The target here is a phosphoesterase from Clostridia, and the site to be bound sets a mixed chemical problem. The loop at G46, I47 and P48 and the nearby F50 offer a greasy patch. The strand from E65 to L70 presents both oily side chains and backbone groups that need hydrogen-bonding partners. Around these lie charges: E43 and D71 are negative, R66 is positive. A binder has to cover the oily surface without leaving the polar groups unsatisfied. The structures and binding effects below are plausible, but all are computed and none has been measured.

Target sequence: MKLCILSDSHGNEHLVETILMHEQPDMALFLGDGIRDILYTAERLGIPYFALAGNCDIMASAPHERLLILDQKRILMTHGHAYRVKDGLSRLKEYAVQQRADIVLYGHTHLAYAEWYDGCLYLCPGSADRRGSSYALLTLQDGAVRYDFHTME

The starting binder is an 82-residue minibinder. Its first helix lies over the greasy patch, and its third strand pairs with the target strand through I69.

Starting binder sequence: MSLSNFKYALQEFDVSDDGKEKLVKETPVEDAVSAFNRLINEEDPYGEGISSANTDKKVKEIYKLKIPTPKGITSFKIIKLN

Computed backbone of the complex, before any changes:
């Protein structure tokens, strides 16, 4: 399964569309702060998706986090603001252990980052809204988890 | 309603305390992706459930949602019809 991980597009619907058209993922995961940038776009492209509301999505009727099971991996996706991820990952890590997550996807920091902690992948795709913006690809195959960071100019 | 004219169906199950599923509704579906996106937005707008997907072409249950409701647990499945 090829997942496209996007976050913090802040009104750049065109960039989100360009990324999804280029990557043609099996599924898109959007981590908040610009939820309107994916809702119509993923539907029009026929791409299955999950979208979170971030702290800047004031009037969105969407959750701030979801638990998924994608190709047998437990994936916690969250915008991350509730865990104060700008101040470090310790709160998010504590919760993810309780949820028995294999993968934790978070946004909000605007910083492309990944680490393995206690057998769990923690990944932020960065922001898809500015020059030098980033997104991530996550590949789930035969019980293996691989990730790559990309930019779209 | 004839399911033989469709490639997919949306199934709804009541889940008993022992985890057994009882089929309570089945609806034909033309587009599995659109049906799954609509199901999530309509039945789990607050993210209280667990959603599943499987990309193995041999698997008939391609999308699943299991959610708590006031009546217990409800399980939804989008399946391929032969």
């Amino acid at each position: 399964m090829k997942l496209c991980i996007l976050s913090d597009s802040h009104g750049n619907e065109h960039l989100v569309e360009t990324i999804l058209m280029h990557e043609q993922p099996d599924m898109a995961l959007f981590l908040g702060d610009g939820i309107r940038d994916i809702l119509y776009t993923a539907e029009r492209l026929g791409i299955p998706y999950f979208a979170l509301a971030g702290n800047c999505d004031i009037m969105a009727s969407a959750p701030h986090e979801r638990l998924l099971i994608l190709d047998q991996k437990r994936i916690l996706m969250t915008h991350g603001h509730a865990y104060r991820v700008k101040d470090g990952l310790s709160r998010l890590k504590e919760y993810a252990v309780q949820q028995r997550a294999d993968i934790v996807l978070y946004g909000h920091t605007h910083l492309a980052y990944a680490e393995w902690y206690d057998g769990c992948l923690y990944l932020c795709p960065g922001s898809a809204d500015r020059r030098g913006s980033s997104y991530a690809l996550l590949t789930l195959q035969d019980g293996a988890v691989r990730y790559d960071f990309h930019t779209m100019e | 309603m004839s399911l033989s004219n469709f490639k997919y169906a949306l199934q709804e199950f009541d889940v008993s305390d022992d985890g057994k599923e009882k089929l309570v509704k089945e609806t034909p579906v033309e587009d599995a992706v659109s049906a799954f996106n609509r199901l999530i937005n309509e039945e789990d707008p607050y993210g209280e459930g667990i959603s599943s997907a499987n990309t193995d072409k041999k698997v008939k249950e391609i999308y699943k949602l299991k959610i708590p409701t006031p009546k217990g647990i409800t399980s939804f499945k989008i399946i391929k019809l032969n």

The first mutant carries one substitution, S34A, on the binder's first helix, where S34 makes only slight contact with target E43. For the S34A variant, the predicted binding affinity holds steady, so the best design so far is unchanged. A34 has no steady contact with the target. The serine's hydroxyl probably contributes little here, since the contact it gives up is so slight.

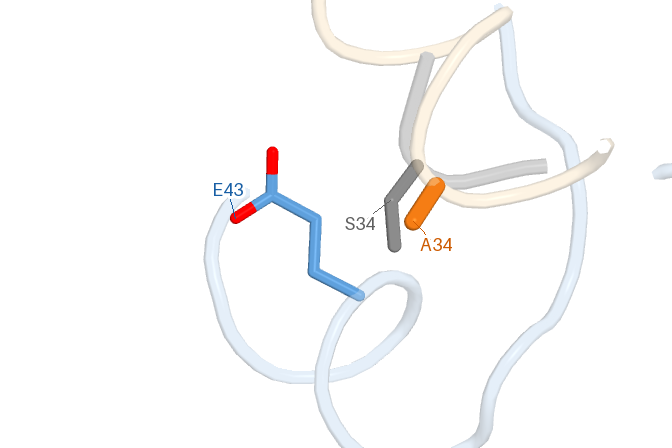
The S34A substitution near target E43, with the old side chain in gray, the new one in orange and the target residue in blue. Throughout, dashed lines are the polar contacts of just the one model drawn; only those that persist from model to model count as bonds in the text.

The next mutant combines V33W, F36Y, P45L and T55K. In the best design so far, V33 packs against G46, I47 and P48, and F36 against F50. P45, in a loop, lightly touches S61, A62, P63 and R66. T55 packs on M1 and D26 and hydrogen-bonds to D71 through both backbone and side chain. With all four in place, predicted binding falls a long way, and the mutant is dropped. The model cannot place it reliably, so there are no new contacts to read. The larger W33 and the more polar Y36 may suit the greasy patch poorly, but the four effects cannot be separated.

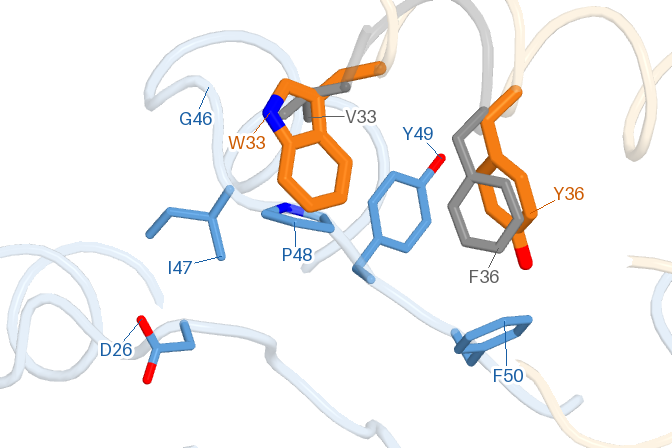
V33W and F36Y, laid onto the earlier design's pose, near target residues D26, G46, I47, P48, Y49 and F50.

F36A and P45I come together in the following mutant. F36 packs on F50, while P45 sits loosely beside S61, A62, P63 and R66. The pair probably impairs binding severely, according to the prediction, and is not kept. Again no trustworthy placement emerges. Alanine is likely too small to replace the aromatic contact with F50, though P45I may share the blame.

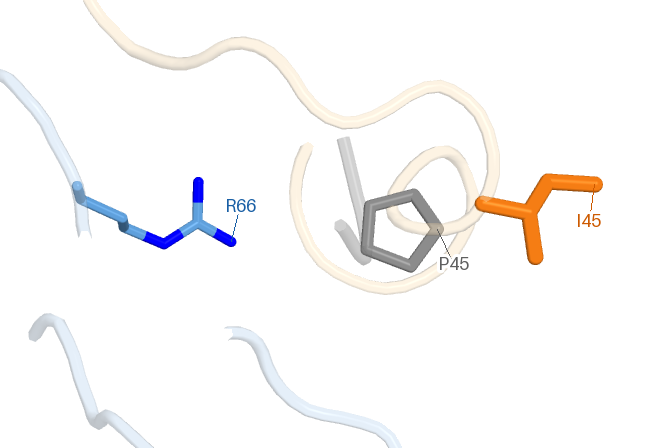
P45I, laid onto the earlier design's pose, near target R66.

Four substitutions make up the next mutant: R38K, S51A, V59I and Y63F. R38 and V59 have no steady contact with the target. S51 packs on F50 and pairs backbone to backbone with I69, and Y63 only grazes P48. For this variant, we'd expect binding to be stronger than that of the best design so far, and all four substitutions are carried forward. A51 keeps both of its contacts, while F63 now packs on P48. Losing a hydroxyl beside an oily proline may help, but the gain belongs to the group and cannot be assigned to any one member.

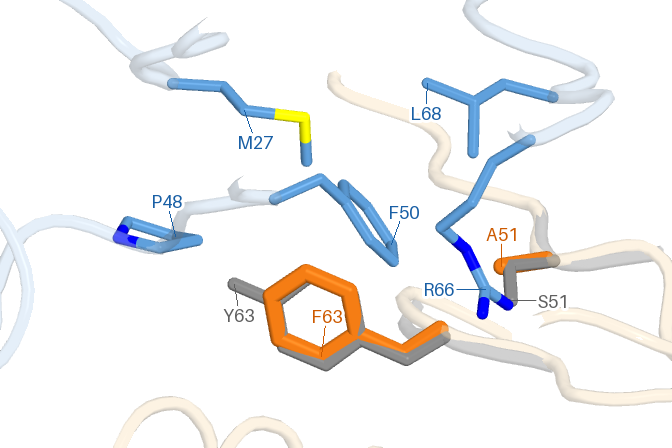
S51A and Y63F near target residues M27, P48, F50, R66 and L68.

N41K is then tested alone. N41 is on the first helix and lightly touches Y49. Honestly, the N41K mutant looks like an improvement in the predictions, and K41 is carried forward. The lysine forms a salt bridge with E43, although T55 loses its packing on D26. A positive charge facing a negative one is the likely reason.

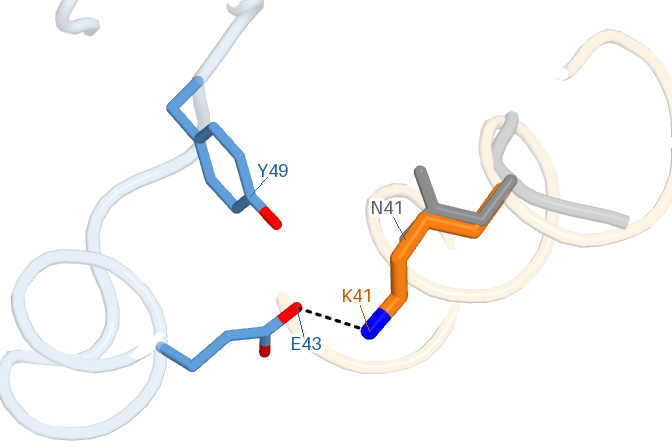
N41K near target residues E43 and Y49.

Another mutant joins N37R, Y46W, S52A and N54D. The N37 side chain hydrogen-bonds to the backbone of I47 and Y49 and packs on Y49. Y46 lightly touches S61 and P63, S52 packs on I69, and N54 lies loosely near M1 and D71. Against the best design so far, this variant loses heavily on predicted affinity and is set aside. Its placement is too uncertain to show what replaces those contacts. One plausible fault is N54D, which brings a negative charge towards D71, but the other three substitutions are not exonerated.

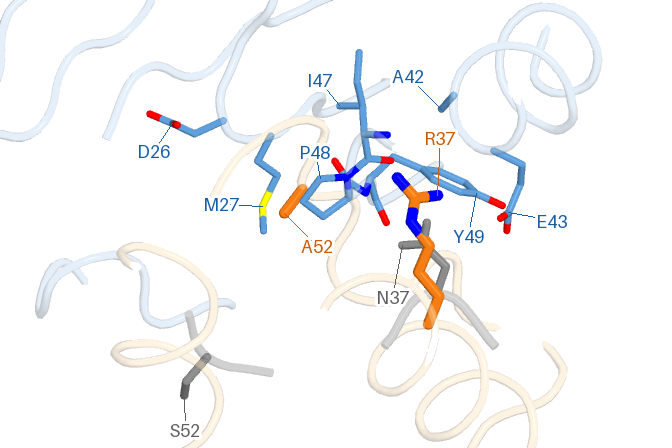
N37R and S52A, laid onto the earlier design's pose, near target residues D26, M27, A42, E43, I47, P48 and Y49.

I73T changes a residue on the binder's fifth strand that has no steady contact with the target. For the I73T variant, the predicted affinity holds steady, and the best design so far remains in place. T73 makes no steady contact either, which fits a position away from the interface.

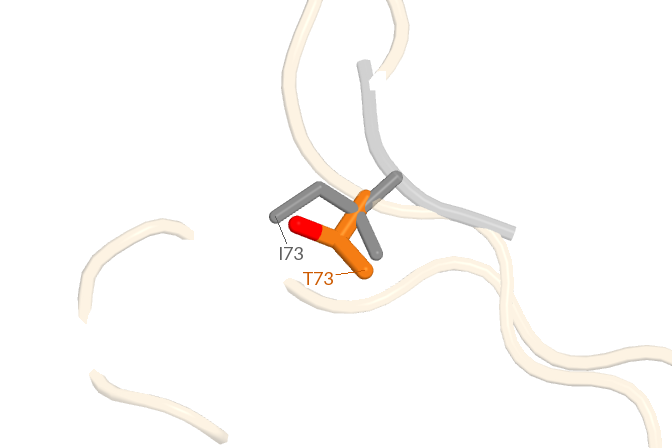
I73T, with no target residue close enough to be drawn.

The next mutant contains I40L, K41L, D44G and I50L. I40 packs on F50, and K41 holds its salt bridge with E43. D44 binds R66 through both a salt bridge and a backbone hydrogen bond, and I50 packs on L67 and I69. With these four in place, predicted binding falls sharply, and none is kept. No dependable pose is available. K41L and D44G each remove a charge that had an opposite partner on the target, a likely cost, though the two leucines could also contribute.

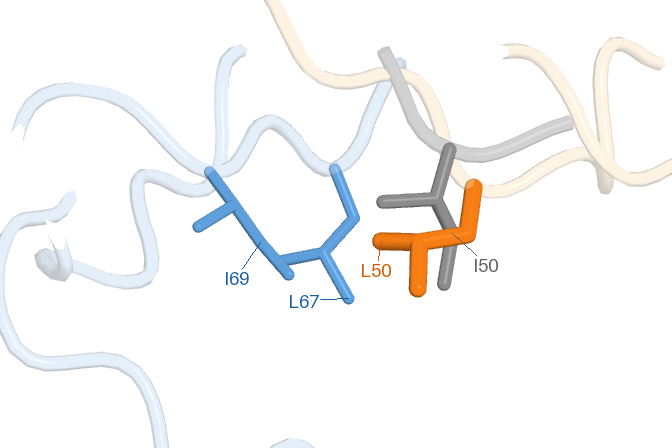
I50L near target residues L67 and I69.

N37F, D44Q, Y46F and G47E are introduced together. N37 supplies its hydrogen bonds to the backbone of I47 and Y49, and D44 its salt bridge and backbone hydrogen bond to R66. Y46 grazes S61 and P63, and G47 grazes P63, E65 and R66. The combination probably impairs binding, and by a large margin in the prediction, so it is discarded. F37 packs broadly, on A42, E43, G46, I47, P48 and Y49, but its hydrogen bonds are gone. Q44, F46 and E47 make only light contacts, V33 loses I47, and I50 loses L67. The extra greasy contact apparently does not repay the lost polar ones.

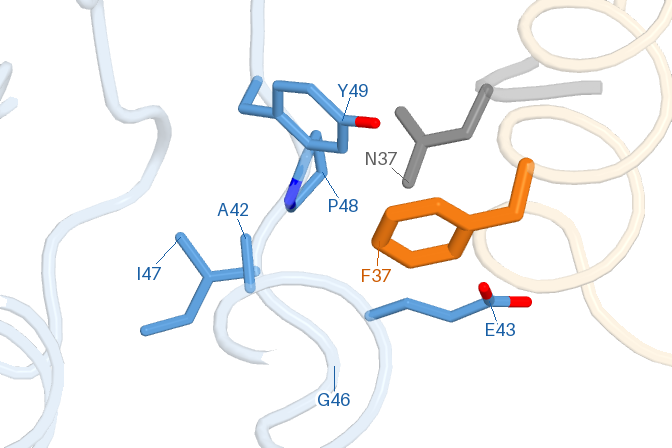
N37F near target residues A42, E43, G46, I47, P48 and Y49.

D18S and K20E alter a loop and the second strand, at residues without steady target contacts. For the D18S, K20E variant, we'd expect binding to be on par with the best design so far, which stays as it is. Neither new residue reaches the target, so even the reversal of charge at position 20 probably has little to act on.

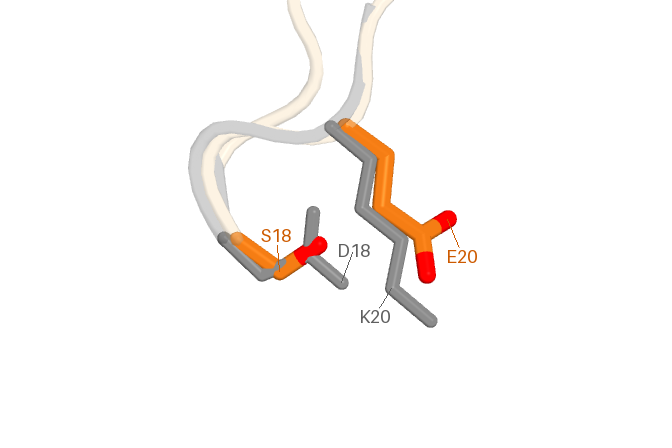
D18S and K20E, with no target residue close enough to be drawn.

I40T, K41Q, N54R and T55I form the next mutant. I40 packs on F50, K41 pairs with E43, and N54 loosely touches M1 and D71. T55 packs on M1 and hydrogen-bonds to D71 through backbone and side chain. Honestly, this mutant looks like a large step backward in the predictions, and it is not adopted. T40 only grazes F50 and R66, Q41 hydrogen-bonds to Y49 instead of pairing with E43, and R54 finds no steady contact. I55 packs on M1 and D26 but loses both bonds to D71. Nearby, S52 no longer packs on I69, and A53 loses its backbone pairing with D71. Swapping polar for oily at 55, and oily for polar at 40, probably mismatches both places.

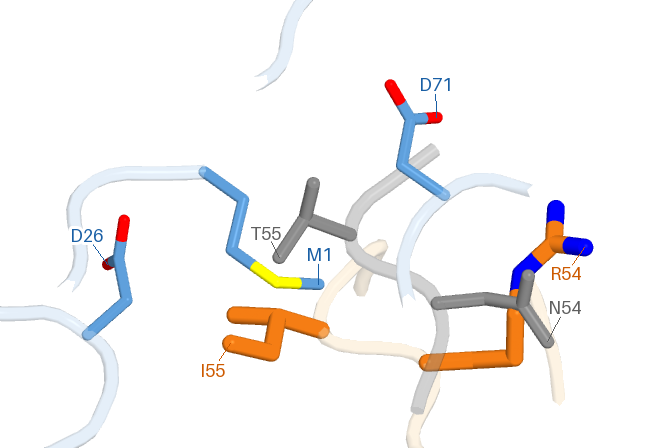
T55I and N54R near target residues M1, D26 and D71.

Larger side chains enter with G47E, A51F, A53W and F63M. G47 lightly touches P63, E65 and R66, and A51 packs on F50 while pairing with I69. A53 pairs backbone to backbone with I69 and D71, and F63 packs on P48. Against the best design so far, this variant loses on predicted affinity and goes no further. Yet it gains contacts: E47 packs on P63 and forms a salt bridge with R66, F51 packs on M27, F50 and L70, and W53 packs on M1, D26, M27 and P48. The backbone pairings at 51 and 53 survive. However, M63 loses P48, V33 loses I47, N37 stops packing on Y49, and D44 loses its backbone bond to R66. The added bulk may cost more in neighbouring contacts than it earns.

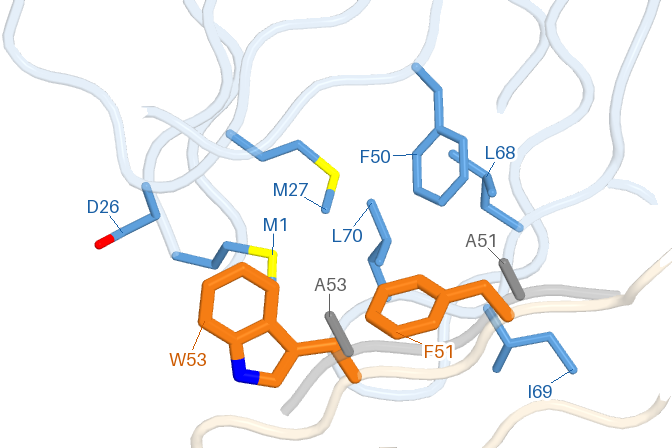
A53W and A51F near target residues M1, D26, M27, F50, L68, I69 and L70.

N37Q, A51R, S52G and N54Q follow as a group. N37 bonds to the backbone of I47 and Y49, A51 packs on F50 and pairs with I69, S52 packs on I69, and N54 sits loosely by M1 and D71. For this variant, the predicted affinity declines sharply, and the group is rejected. The pose is unreliable, so no new contacts can be described. A charged arginine beside oily F50 is a likely problem, but not an isolated one.

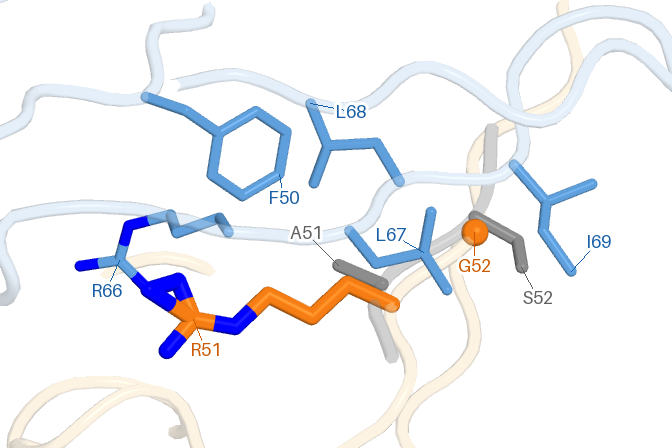
A51R and S52G near target residues F50, R66, L67, L68 and I69.

The next mutant brings together N37H, P45N, Y46F and N54S. N37 makes the same backbone hydrogen bonds and packing as before. P45 grazes S61, A62 and P63, Y46 grazes S61 and P63, and N54 lies near M1 and D71. With the four in place, predicted binding falls, and the best design so far stands. H37 packs on P48 and Y49 and still bonds to the backbone of Y49, but not to that of I47. S54 gains a hydrogen bond to D71, and T55 regains packing on D26. N45 and F46 touch their surroundings only lightly. Meanwhile V33 loses I47, and K41 loses its salt bridge with E43, a charge pairing whose absence may outweigh the gains.

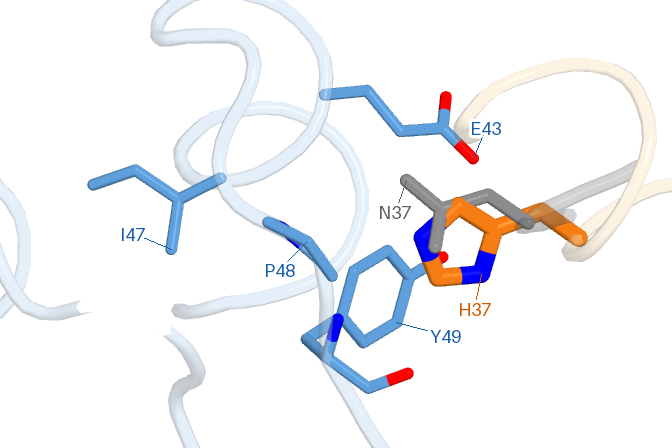
N37H near target residues E43, I47, P48 and Y49.

S4E and N5G lie in a loop near the start of the binder, where neither original residue has a steady target contact. The pair probably makes no difference to binding, as predicted, and the best design so far is retained. E4 and G5 do not reach the target either, which would explain the indifference.

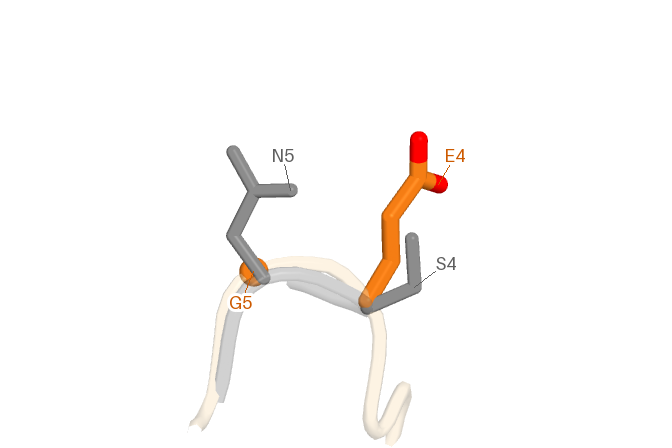
S4E and N5G, with no target residue close enough to be drawn.

A53I is tested alone. A53, on the third strand, pairs backbone to backbone with I69 and D71. For the A53I variant, we'd expect binding to be weaker than that of the best design so far, and alanine stays. I53 keeps both pairings and also packs on M1, M27, F50 and L70. In exchange, I50 loses L67 and S52 loses I69. The bulkier side chain probably disturbs its neighbours on the strand.

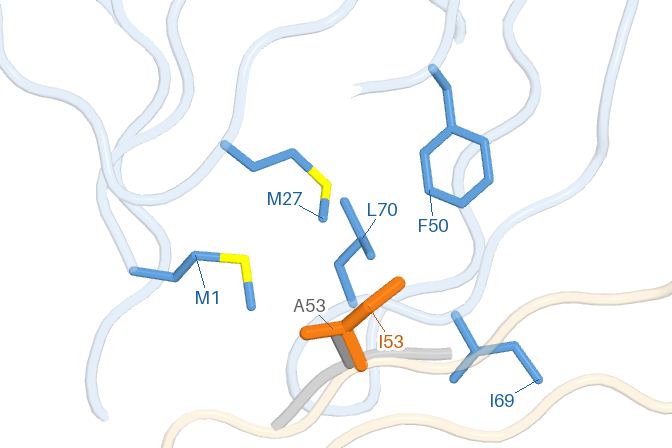
A53I near target residues M1, M27, F50, I69 and L70.

K41G removes the side chain that pairs with E43. Honestly, the K41G mutant looks like a step backward in the predictions, and lysine is kept. G41 has no steady contact. N37 picks up a hydrogen bond to E43, while V33 loses its packing on I47. That new bond evidently does not make up for the missing positive charge.

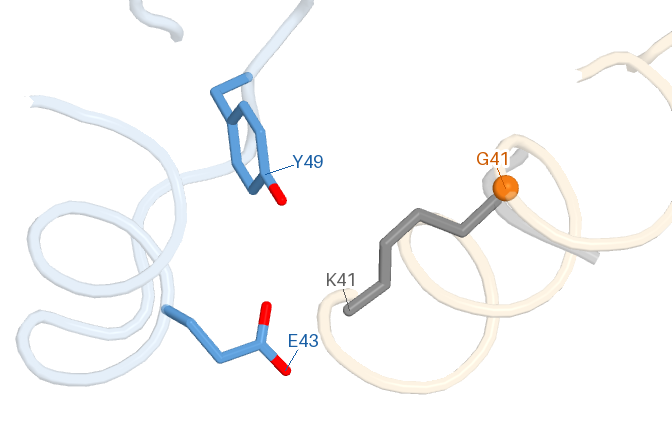
K41G near target residues E43 and Y49.

S34A returns, now joined by I67L on the fourth strand. Neither S34 nor I67 has a steady contact with the target in the best design so far. Against that design, the S34A, I67L variant wins on predicted affinity, and both substitutions are carried forward. A34 and L67 make no steady contact, so the interface does not explain the gain. S34A alone made no difference in the starting design, which points towards I67L or the combination, without settling which.

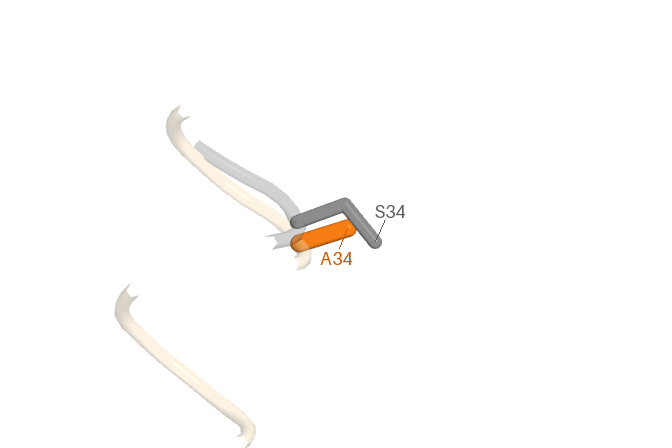
S34A in the S34A, I67L mutant, with no target residue close enough to be drawn.

This last mutant is the best design overall. It differs from the start by S34A, R38K, N41K, S51A, V59I, Y63F and I67L, and it is predicted to bind far better, through an interface the model places with confidence.

Final binder sequence: MSLSNFKYALQEFDVSDDGKEKLVKETPVEDAVAAFNKLIKEEDPYGEGIASANTDKKIKEIFKLKLPTPKGITSFKIIKLN

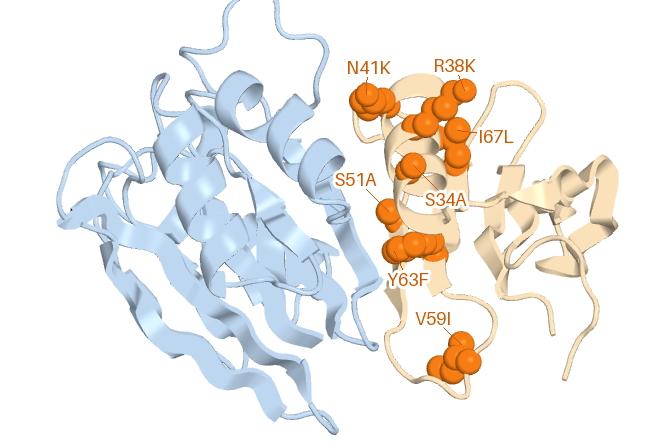
The whole final complex, with the target in pale blue, the binder in pale orange, and the side chains that differ from the start as orange spheres.

Taken together, the predictions favor a binder that matches each part of this site in kind. The clearest lesson is at position 41, where a positive side chain answers target E43: gaining lysine helps and losing it to glycine hurts, each as a single change. Position 53 is the other one tested alone. It favors a small residue that leaves the backbone pairing with I69 and D71 undisturbed, since isoleucine loses despite its added contacts, and tryptophan loses as part of a group.

The remaining lessons are less certain, because they rest on substitutions made together. Oily side chains at 33, 36 and 40 suit I47, P48 and F50, and F63 adds packing on P48. N37 appears to need its compact, polar side chain, as arginine, phenylalanine, glutamine and histidine all appear only in losing groups. A negative residue at 44 suits R66, and a threonine at 55 suits D71. On the third strand, I50 covers L67 and I69, S52 packs on I69, and a small A51 fits against F50.

What to avoid is bulk added along that strand for the sake of contact, lost charge pairs at 41 and 44, and polar groups at 37 and 55 traded for oily ones. Positions 4, 5, 18, 20 and 73, away from the target, tolerate the changes tried. Position 67 is a reminder that a residue with no steady target contact may still matter, for reasons the contacts do not show.